User: The target is a Panacea domain-containing protein from Staphylococcus. What is its binding site like?

Advisor: It is a mostly helical surface, with hydrophobic patches bordered by loops and charged side chains. All structures and binding effects here are model predictions, so experiments might show something different.

User: The target sequence is: MIGLERHILSIATKINKPITNLQLQKIWYFTLGYLVRNNYNELAENEFDDSNLEAWLYGPVVPTFYSKYKQYKSMPIQDEGENIAEFDNEDINNFIEKLININPFILVDLSHEHKLWKENKDEIESFGYKPSYKFSDIEEAFDVRTA

The starting design, a 65-residue minibinder, is: SEDEDEDELDEDELMPEWWKQEEEAWNKENPPTEEEIEKALKELAELFGLSDSIVEVVLKRYLGR

In silico complex, binder last:
Amino acid sequence: MIGLERHILSIATKINKPITNLQLQKIWYFTLGYLVRNNYNELAENEFDDSNLEAWLYGPVVPTFYSKYKQYKSMPIQDEGENIAEFDNEDINNFIEKLININPFILVDLSHEHKLWKENKDEIESFGYKPSYKFSDIEEAFDVRTA
Amino acid sequence: SEDEDEDELDEDELMPEWWKQEEEAWNKENPPTEEEIEKALKELAELFGLSDSIVEVVLKRYLGR
């Protein structure tokens, strides 16, 4: 991981719209999707590496981010973040800003249609199973150029 | 991290309740209309290249809540 979590929080601070733990998780995941679709594949893979991304009831979660911010429960995170040079691009920043303003439960519902979550839906919902994503799962979910 | 999940059983058991409460609060502050949801999903579909079938499935699920 390079620091996209910190960068997202810095954008939330910049626009004065603090975000919750849930919002952070969805924005991080869908920002990786944006990167894969827009020729930032190496950056996306480097951010994904060592994240241990898992499929939870409410969609994709990075467990270390969950643990770091769970003290806030459902309230906005009180952390100003950090500008991360690798992600400080006008297109990436504008995309993140758009996601901050979107109902995060729409993002949850979209993530539930991605293969990893959808294939494991019953076990996730009934038994709290938390399967791990691979980077190829991100590529499949967001890269519609391949048949 | 599974050991952390066991050590934090009460908090992990409460996670669905926290995020359910967040969902309820969001819907109370911004009660969705079908038109607004369709517009948001179309914008997201264009950004991510989502198929019309995914958009339709999500729309049906959302309205069925």

How do they fit together?

Advisor: Binder helix 1 lies along the target's Leu22, Tyr58, Tyr66 and Phe105. Helix 2 runs from the target's Ile106 toward Phe30 and Phe95, and helix 3 meets its Asp109, Leu110 and Glu113. Each trial alters the best design so far and is compared with it.

User: The first trial is D12N, in helix 1, where the binder's Asp12 only grazes the target's Tyr66. What happens?

Advisor: Predicted binding is essentially unchanged. Asn12 finds no lasting partner, while the binder's Met15 gains contact with the target's Tyr58. The negative charge seems dispensable here.

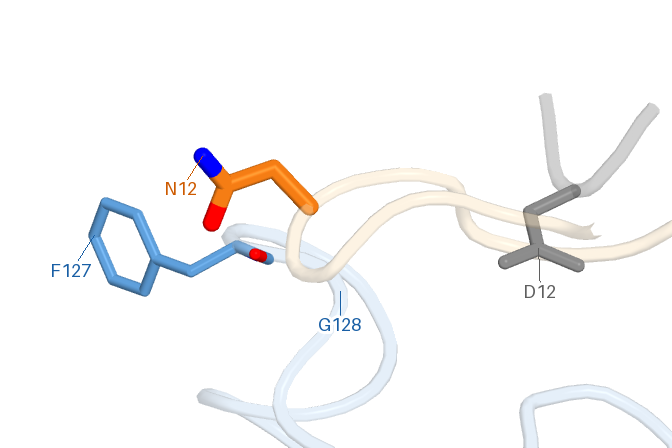
D12N is shown near the target's Phe127 and Gly128, with the old side chain gray, the new one orange and target residues blue. Throughout, dashed lines are the polar contacts of just the one model drawn; a bond that most other predictions lack is treated as absent in the text.

User: What about F48K in helix 2? Phe48 sits against the target's Phe30, Arg37, Phe95 and Phe142, and has a backbone hydrogen bond with Arg37.

Advisor: This leaves predicted binding about the same. Lys48 gives up the aromatic packing but has backbone hydrogen bonds with the target's Arg37 and Asn38. The binder's Leu44 and Leu50 shift onto the target's Phe95 and Phe30, which may compensate.

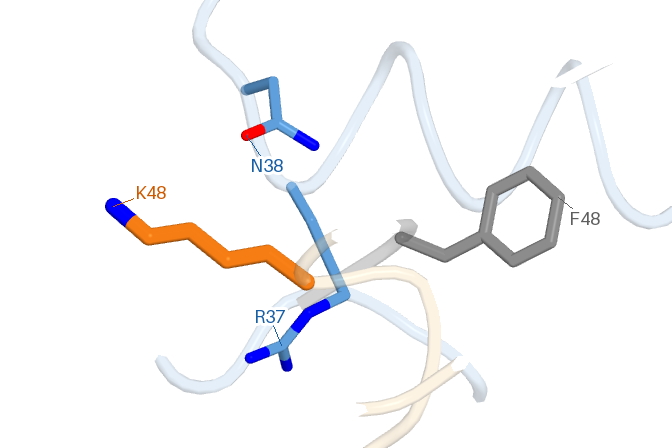
F48K is shown with the target's Arg37 and Asn38.

User: Next door, Leu47 touches the target's Phe95. How does L47F fare?

Advisor: Predicted binding is practically unchanged. The ring keeps Phe95 and reaches the target's Tyr34 and Lys98, and a backbone hydrogen bond with Arg37 appears. There seems to be room for bulk, but little reward.

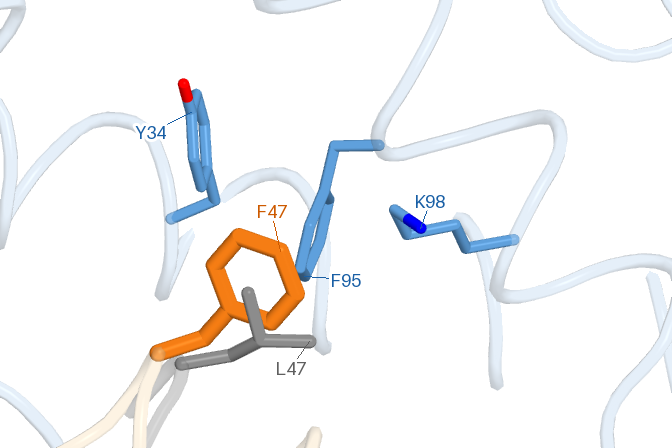
L47F is shown with the target's Tyr34, Phe95 and Lys98.

User: Now take L50E with Y62F. Leu50, in a loop, contacts the target's Leu110, and Tyr62, in helix 3, contacts its Ile106.

Advisor: Together they leave predicted binding unchanged. Glu50 trades hydrophobic contact for a hydrogen bond to the target's His114, while Phe62 touches both Phe105 and Ile106. Each could be neutral, or their effects could cancel.

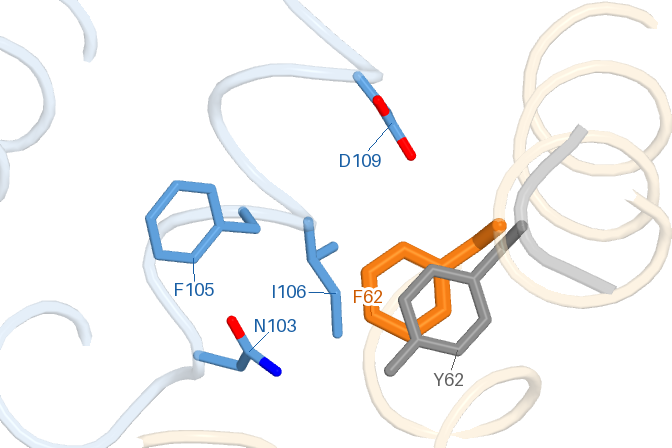
Y62F is shown with the target's Asn103, Phe105, Ile106 and Asp109.

User: Leu41, in helix 2, rests on the target's Ile106 and Leu110. What does L41Y do?

Advisor: Predicted binding stays about level, although Tyr41 holds no stable contact with the target. The leucine's packing is probably not essential.

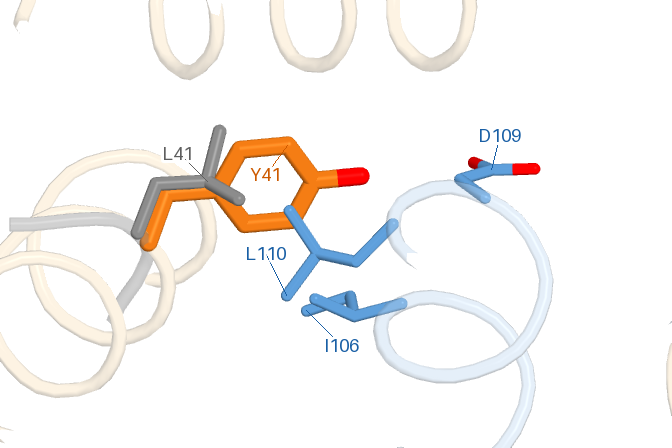
L41Y is shown with the target's Ile106, Asp109 and Leu110.

User: And K20Q? Lys20, in helix 1, just brushes the target's Tyr58.

Advisor: Again, predicted binding is unchanged. Gln20 is equally peripheral, so the lost charge seems unimportant. A salt bridge appears between the binder's Asp12 and the target's Lys130, without evident benefit.

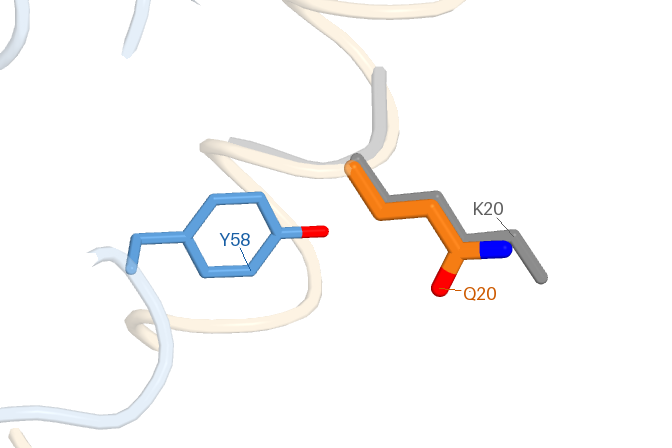
K20Q is shown with the target's Tyr58.

User: Consider E22A with L44K. Glu22, in helix 1, hydrogen-bonds to the target's Thr20 and lies against Leu22 and Phase105's ring. Leu44, in helix 2, nestles among the target's Ile102, Leu107 and Leu110.

Advisor: The pair is predicted to diminish binding sharply, and the binder can no longer be placed reliably. Alanine cannot make the side-chain hydrogen bond, and lysine would bring a charge into a hydrophobic patch. Either or both could be responsible.

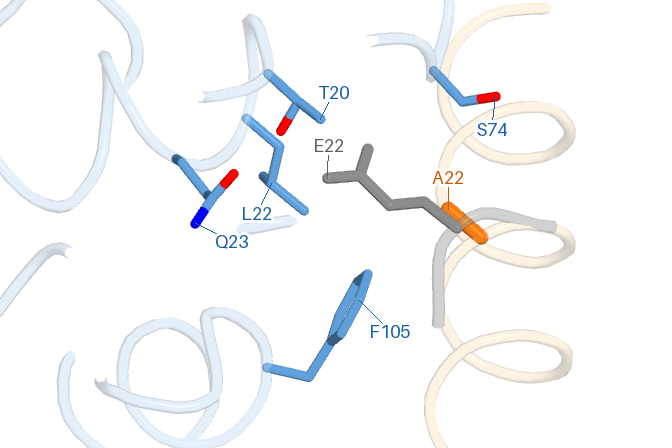
E22A is shown with the target's Thr20, Leu22, Gln23, Ser74 and Phe105.

User: Arg61, in helix 3, forms a salt bridge with the target's Glu113. What comes of R61H?

Advisor: Predicted binding is much the same. His61 instead touches and hydrogen-bonds to the target's Asp109, so one polar contact may stand in for another.

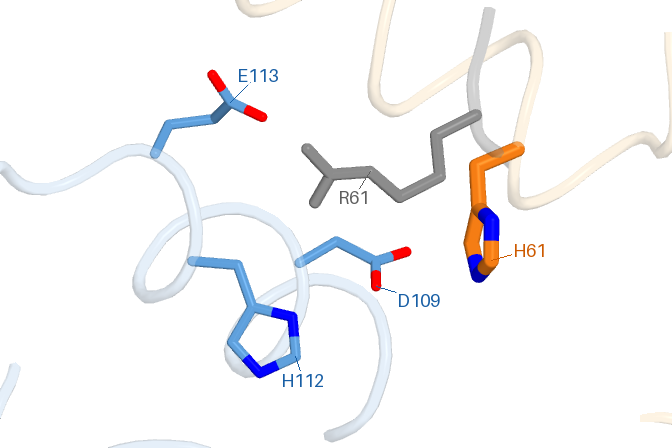
R61H is shown with the target's Asp109, His112 and Glu113.

User: How about E23V? Glu23, in helix 1, leans on the target's Phe105.

Advisor: Predicted binding is reduced, and the binder's placement becomes too uncertain to assign contacts. Valine is more hydrophobic, but it is also shorter and less suited to helices, so it may miss the ring or unsettle helix 1.

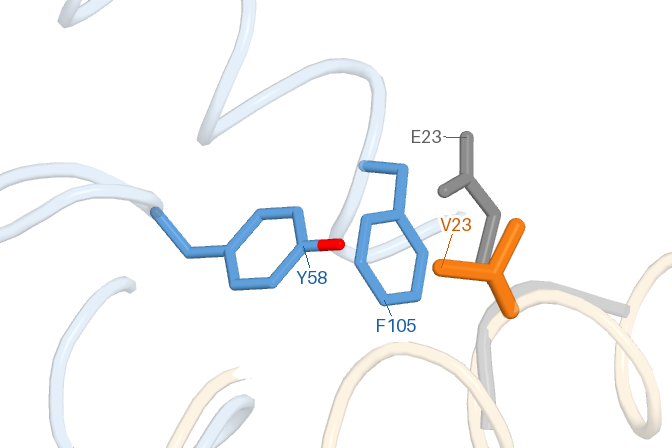
E23V is shown with the target's Tyr58 and Phe105.

User: The next trial combines K20R and E22R. Lys20 skims the target's Tyr58, while Glu22 engages its Thr20, Leu22 and Phe105.

Advisor: These are predicted to diminish binding, leaving no trustworthy model of the complex. Charge reversal at position 22 is the likelier cause, since K20R is conservative and glutamine is tolerated there. Still, no trial changes Glu22 alone.

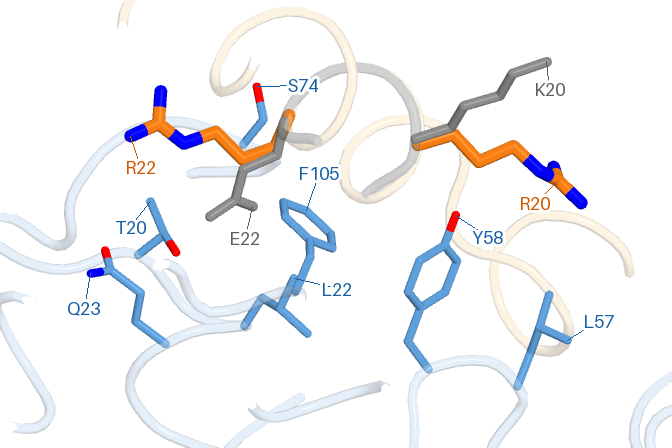
E22R and K20R are shown with the target's Thr20, Leu22, Gln23, Leu57, Tyr58, Ser74 and Phe105.

User: Early in helix 1, Glu11 makes marginal contact with the target's Tyr66 and Lys70. What does E11D do?

Advisor: Predicted binding is effectively unchanged, so the starting design remains the best design so far. Asp11 has a salt bridge to Lys70 and a backbone hydrogen bond with Tyr66. Competition from water may limit their value at this edge.

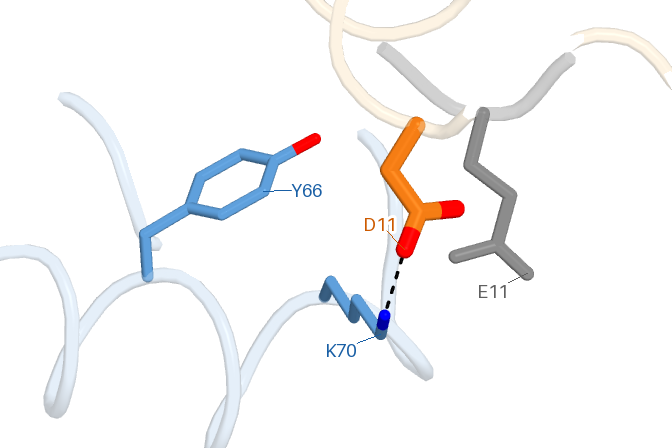
E11D is shown with the target's Tyr66 and Lys70.

User: In helix 2, Ala40 hardly reaches the target's Ile106. What about A40Q?

Advisor: It is predicted to boost binding greatly and is carried forward. Gln40 hydrogen-bonds to the backbone of the target's Asn101 and Asn103 and lies against Ile102 and Ile106. The binder's Ile37 also gains contact with Ile106. The longer side chain probably fills a gap, with its amide satisfying backbone groups that alanine cannot.

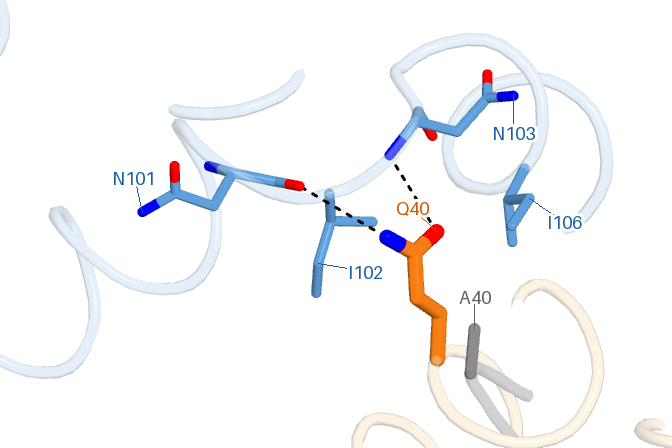
A40Q is shown with the target's Asn101, Ile102, Asn103 and Ile106.

User: Now comes Y62F by itself. In this design, Tyr62 hydrogen-bonds to the target's Asn103 and touches both it and Ile106.

Advisor: Predicted binding is improved, and the substitution stays. Phe62 loses the hydrogen bond, keeps the packing and adds the target's Phe105. Without the hydroxyl, the side chain may settle more comfortably. The earlier neutral trial included L50E and lacked Gln40, and either could explain the difference.

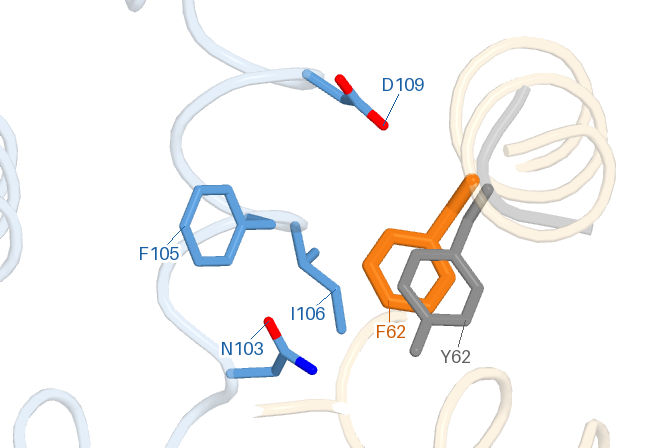
Y62F is shown with the target's Asn103, Phe105, Ile106 and Asp109.

User: Trp19, in helix 1, spans the target's Leu22, Tyr58, Val61 and Tyr66. How does W19M turn out?

Advisor: It is predicted to boost binding and joins the best design so far. Met19 retains only Leu22 and Tyr58. However, the binder's Gln21 gains a hydrogen bond to the target's Ser74, and its Trp26 gains contact with the target's Asn101 and Ile102. A slimmer, flexible side chain may let the whole helix seat better.

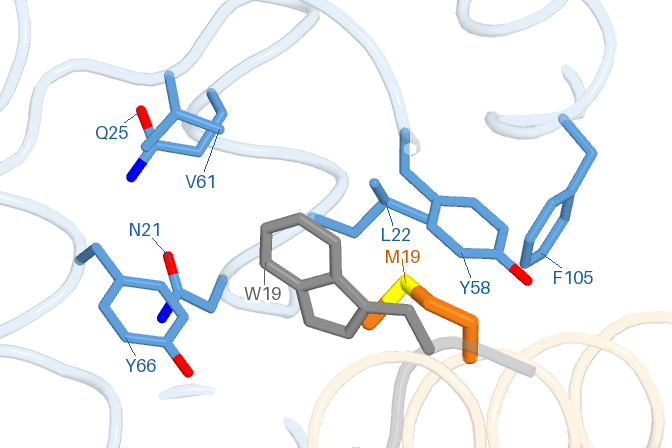
W19M is shown with the target's Asn21, Leu22, Gln25, Tyr58, Val61, Tyr66 and Phe105.

User: And W26Y, further along that helix? Trp26 covers the target's Asn101, Ile102, Asn103 and Pro104.

Advisor: Predicted binding is roughly unchanged, so tryptophan stays. Tyr26 covers just Asn103 and Pro104. The binder's Gln21 loses its hydrogen bond, but its Asn27 gains one to the target's Asn103, possibly offsetting the losses.

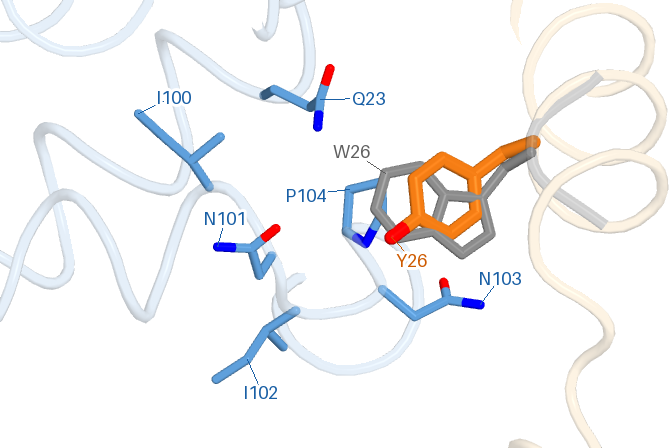
W26Y is shown with the target's Gln23, Ile100, Asn101, Ile102, Asn103 and Pro104.

User: Phe62 contacts the target's Asn103, Phe105 and Ile106. What happens with F62T?

Advisor: This leaves predicted binding unchanged, and phenylalanine is retained. Thr62 keeps Ile106 and hydrogen-bonds to the target's Asp109, while the binder's Arg65 picks up Phe105. A ring therefore seems optional, and tyrosine's drawback may be its reach rather than polarity itself.

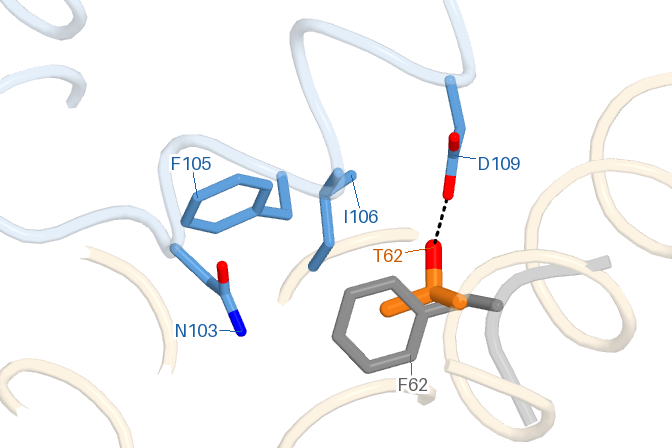
F62T is shown with the target's Asn103, Phe105, Ile106 and Asp109.

User: Arg61 now only grazes the target's Asp109, His112 and Glu113. What about R61K?

Advisor: Predicted binding is about the same, so arginine remains. Lys61 rests against Asp109. Together with the histidine result, this suggests a permissive position.

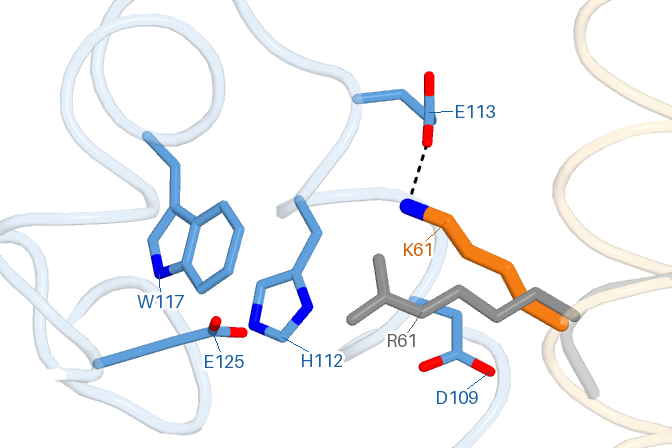
R61K is shown with the target's Asp109, His112, Glu113, Trp117 and Glu125.

User: What about P16I with I37V? Pro16, in helix 1, lightly touches the target's Leu57 and Tyr58, and Ile37, in helix 2, contacts its Ile106.

Advisor: Predicted binding is improved, and both are kept. Ile16 settles against Leu57, and Val37 maintains contact with Ile106. Replacing proline could steady the helix and firm up hydrophobic contact, but neither substitution is tested alone.

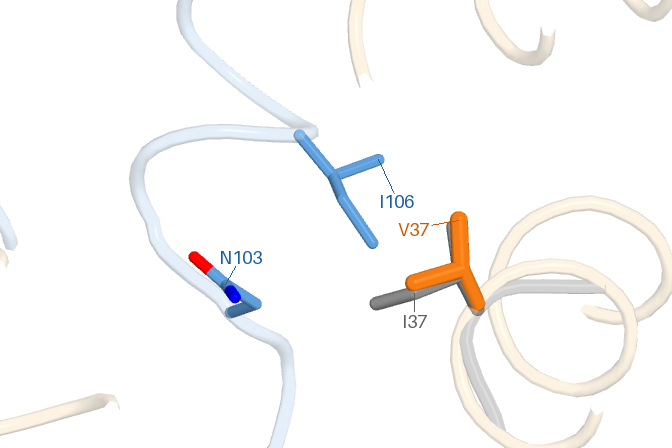
I37V is shown with the target's Asn103 and Ile106.

User: Which design is best overall?

Advisor: The one carrying P16I, W19M, I37V, A40Q and Y62F. Its predicted binding is greatly improved over the start, and its interface is modelled with confidence.

Its sequence is: SEDEDEDELDEDELMIEWMKQEEEAWNKENPPTEEEVEKQLKELAELFGLSDSIVEVVLKRFLGR

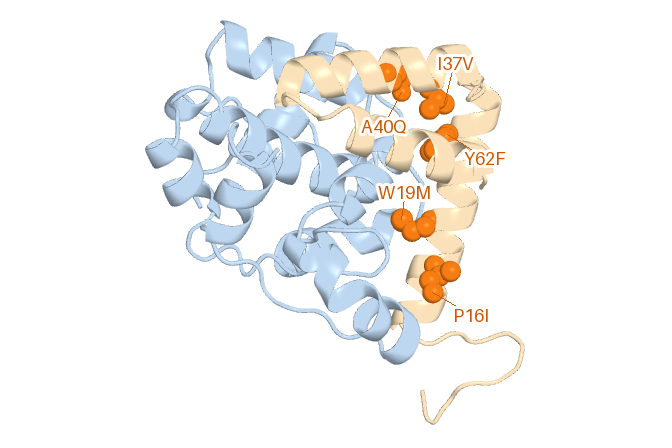
The final complex is shown with the target pale blue, the binder pale orange and side chains that differ from the start as orange spheres.

User: So what does this target want from a binder?

Advisor: The predictions most clearly favor glutamine at binder position 40, reaching the backbone of the target's Asn101 and Asn103. They prefer methionine to tryptophan at 19, against the target's Leu22 and Tyr58. At 62, beside the target's Ile106, they favor phenylalanine over tyrosine, with threonine about as good. Isoleucine at 16 and valine at 37 are supported only as a pair.

They also favor keeping the binder's Glu23 against the target's Phe105 and, on evidence from paired substitutions, its Glu22 by the target's Thr20 and its Leu44 in the hydrophobic patch. Either aromatic tried serves at 26, while 41, 47, 48 and 61 tolerate the replacements tried. The things to avoid are valine at 23 and, less certainly, alanine or arginine at 22 and lysine at 44.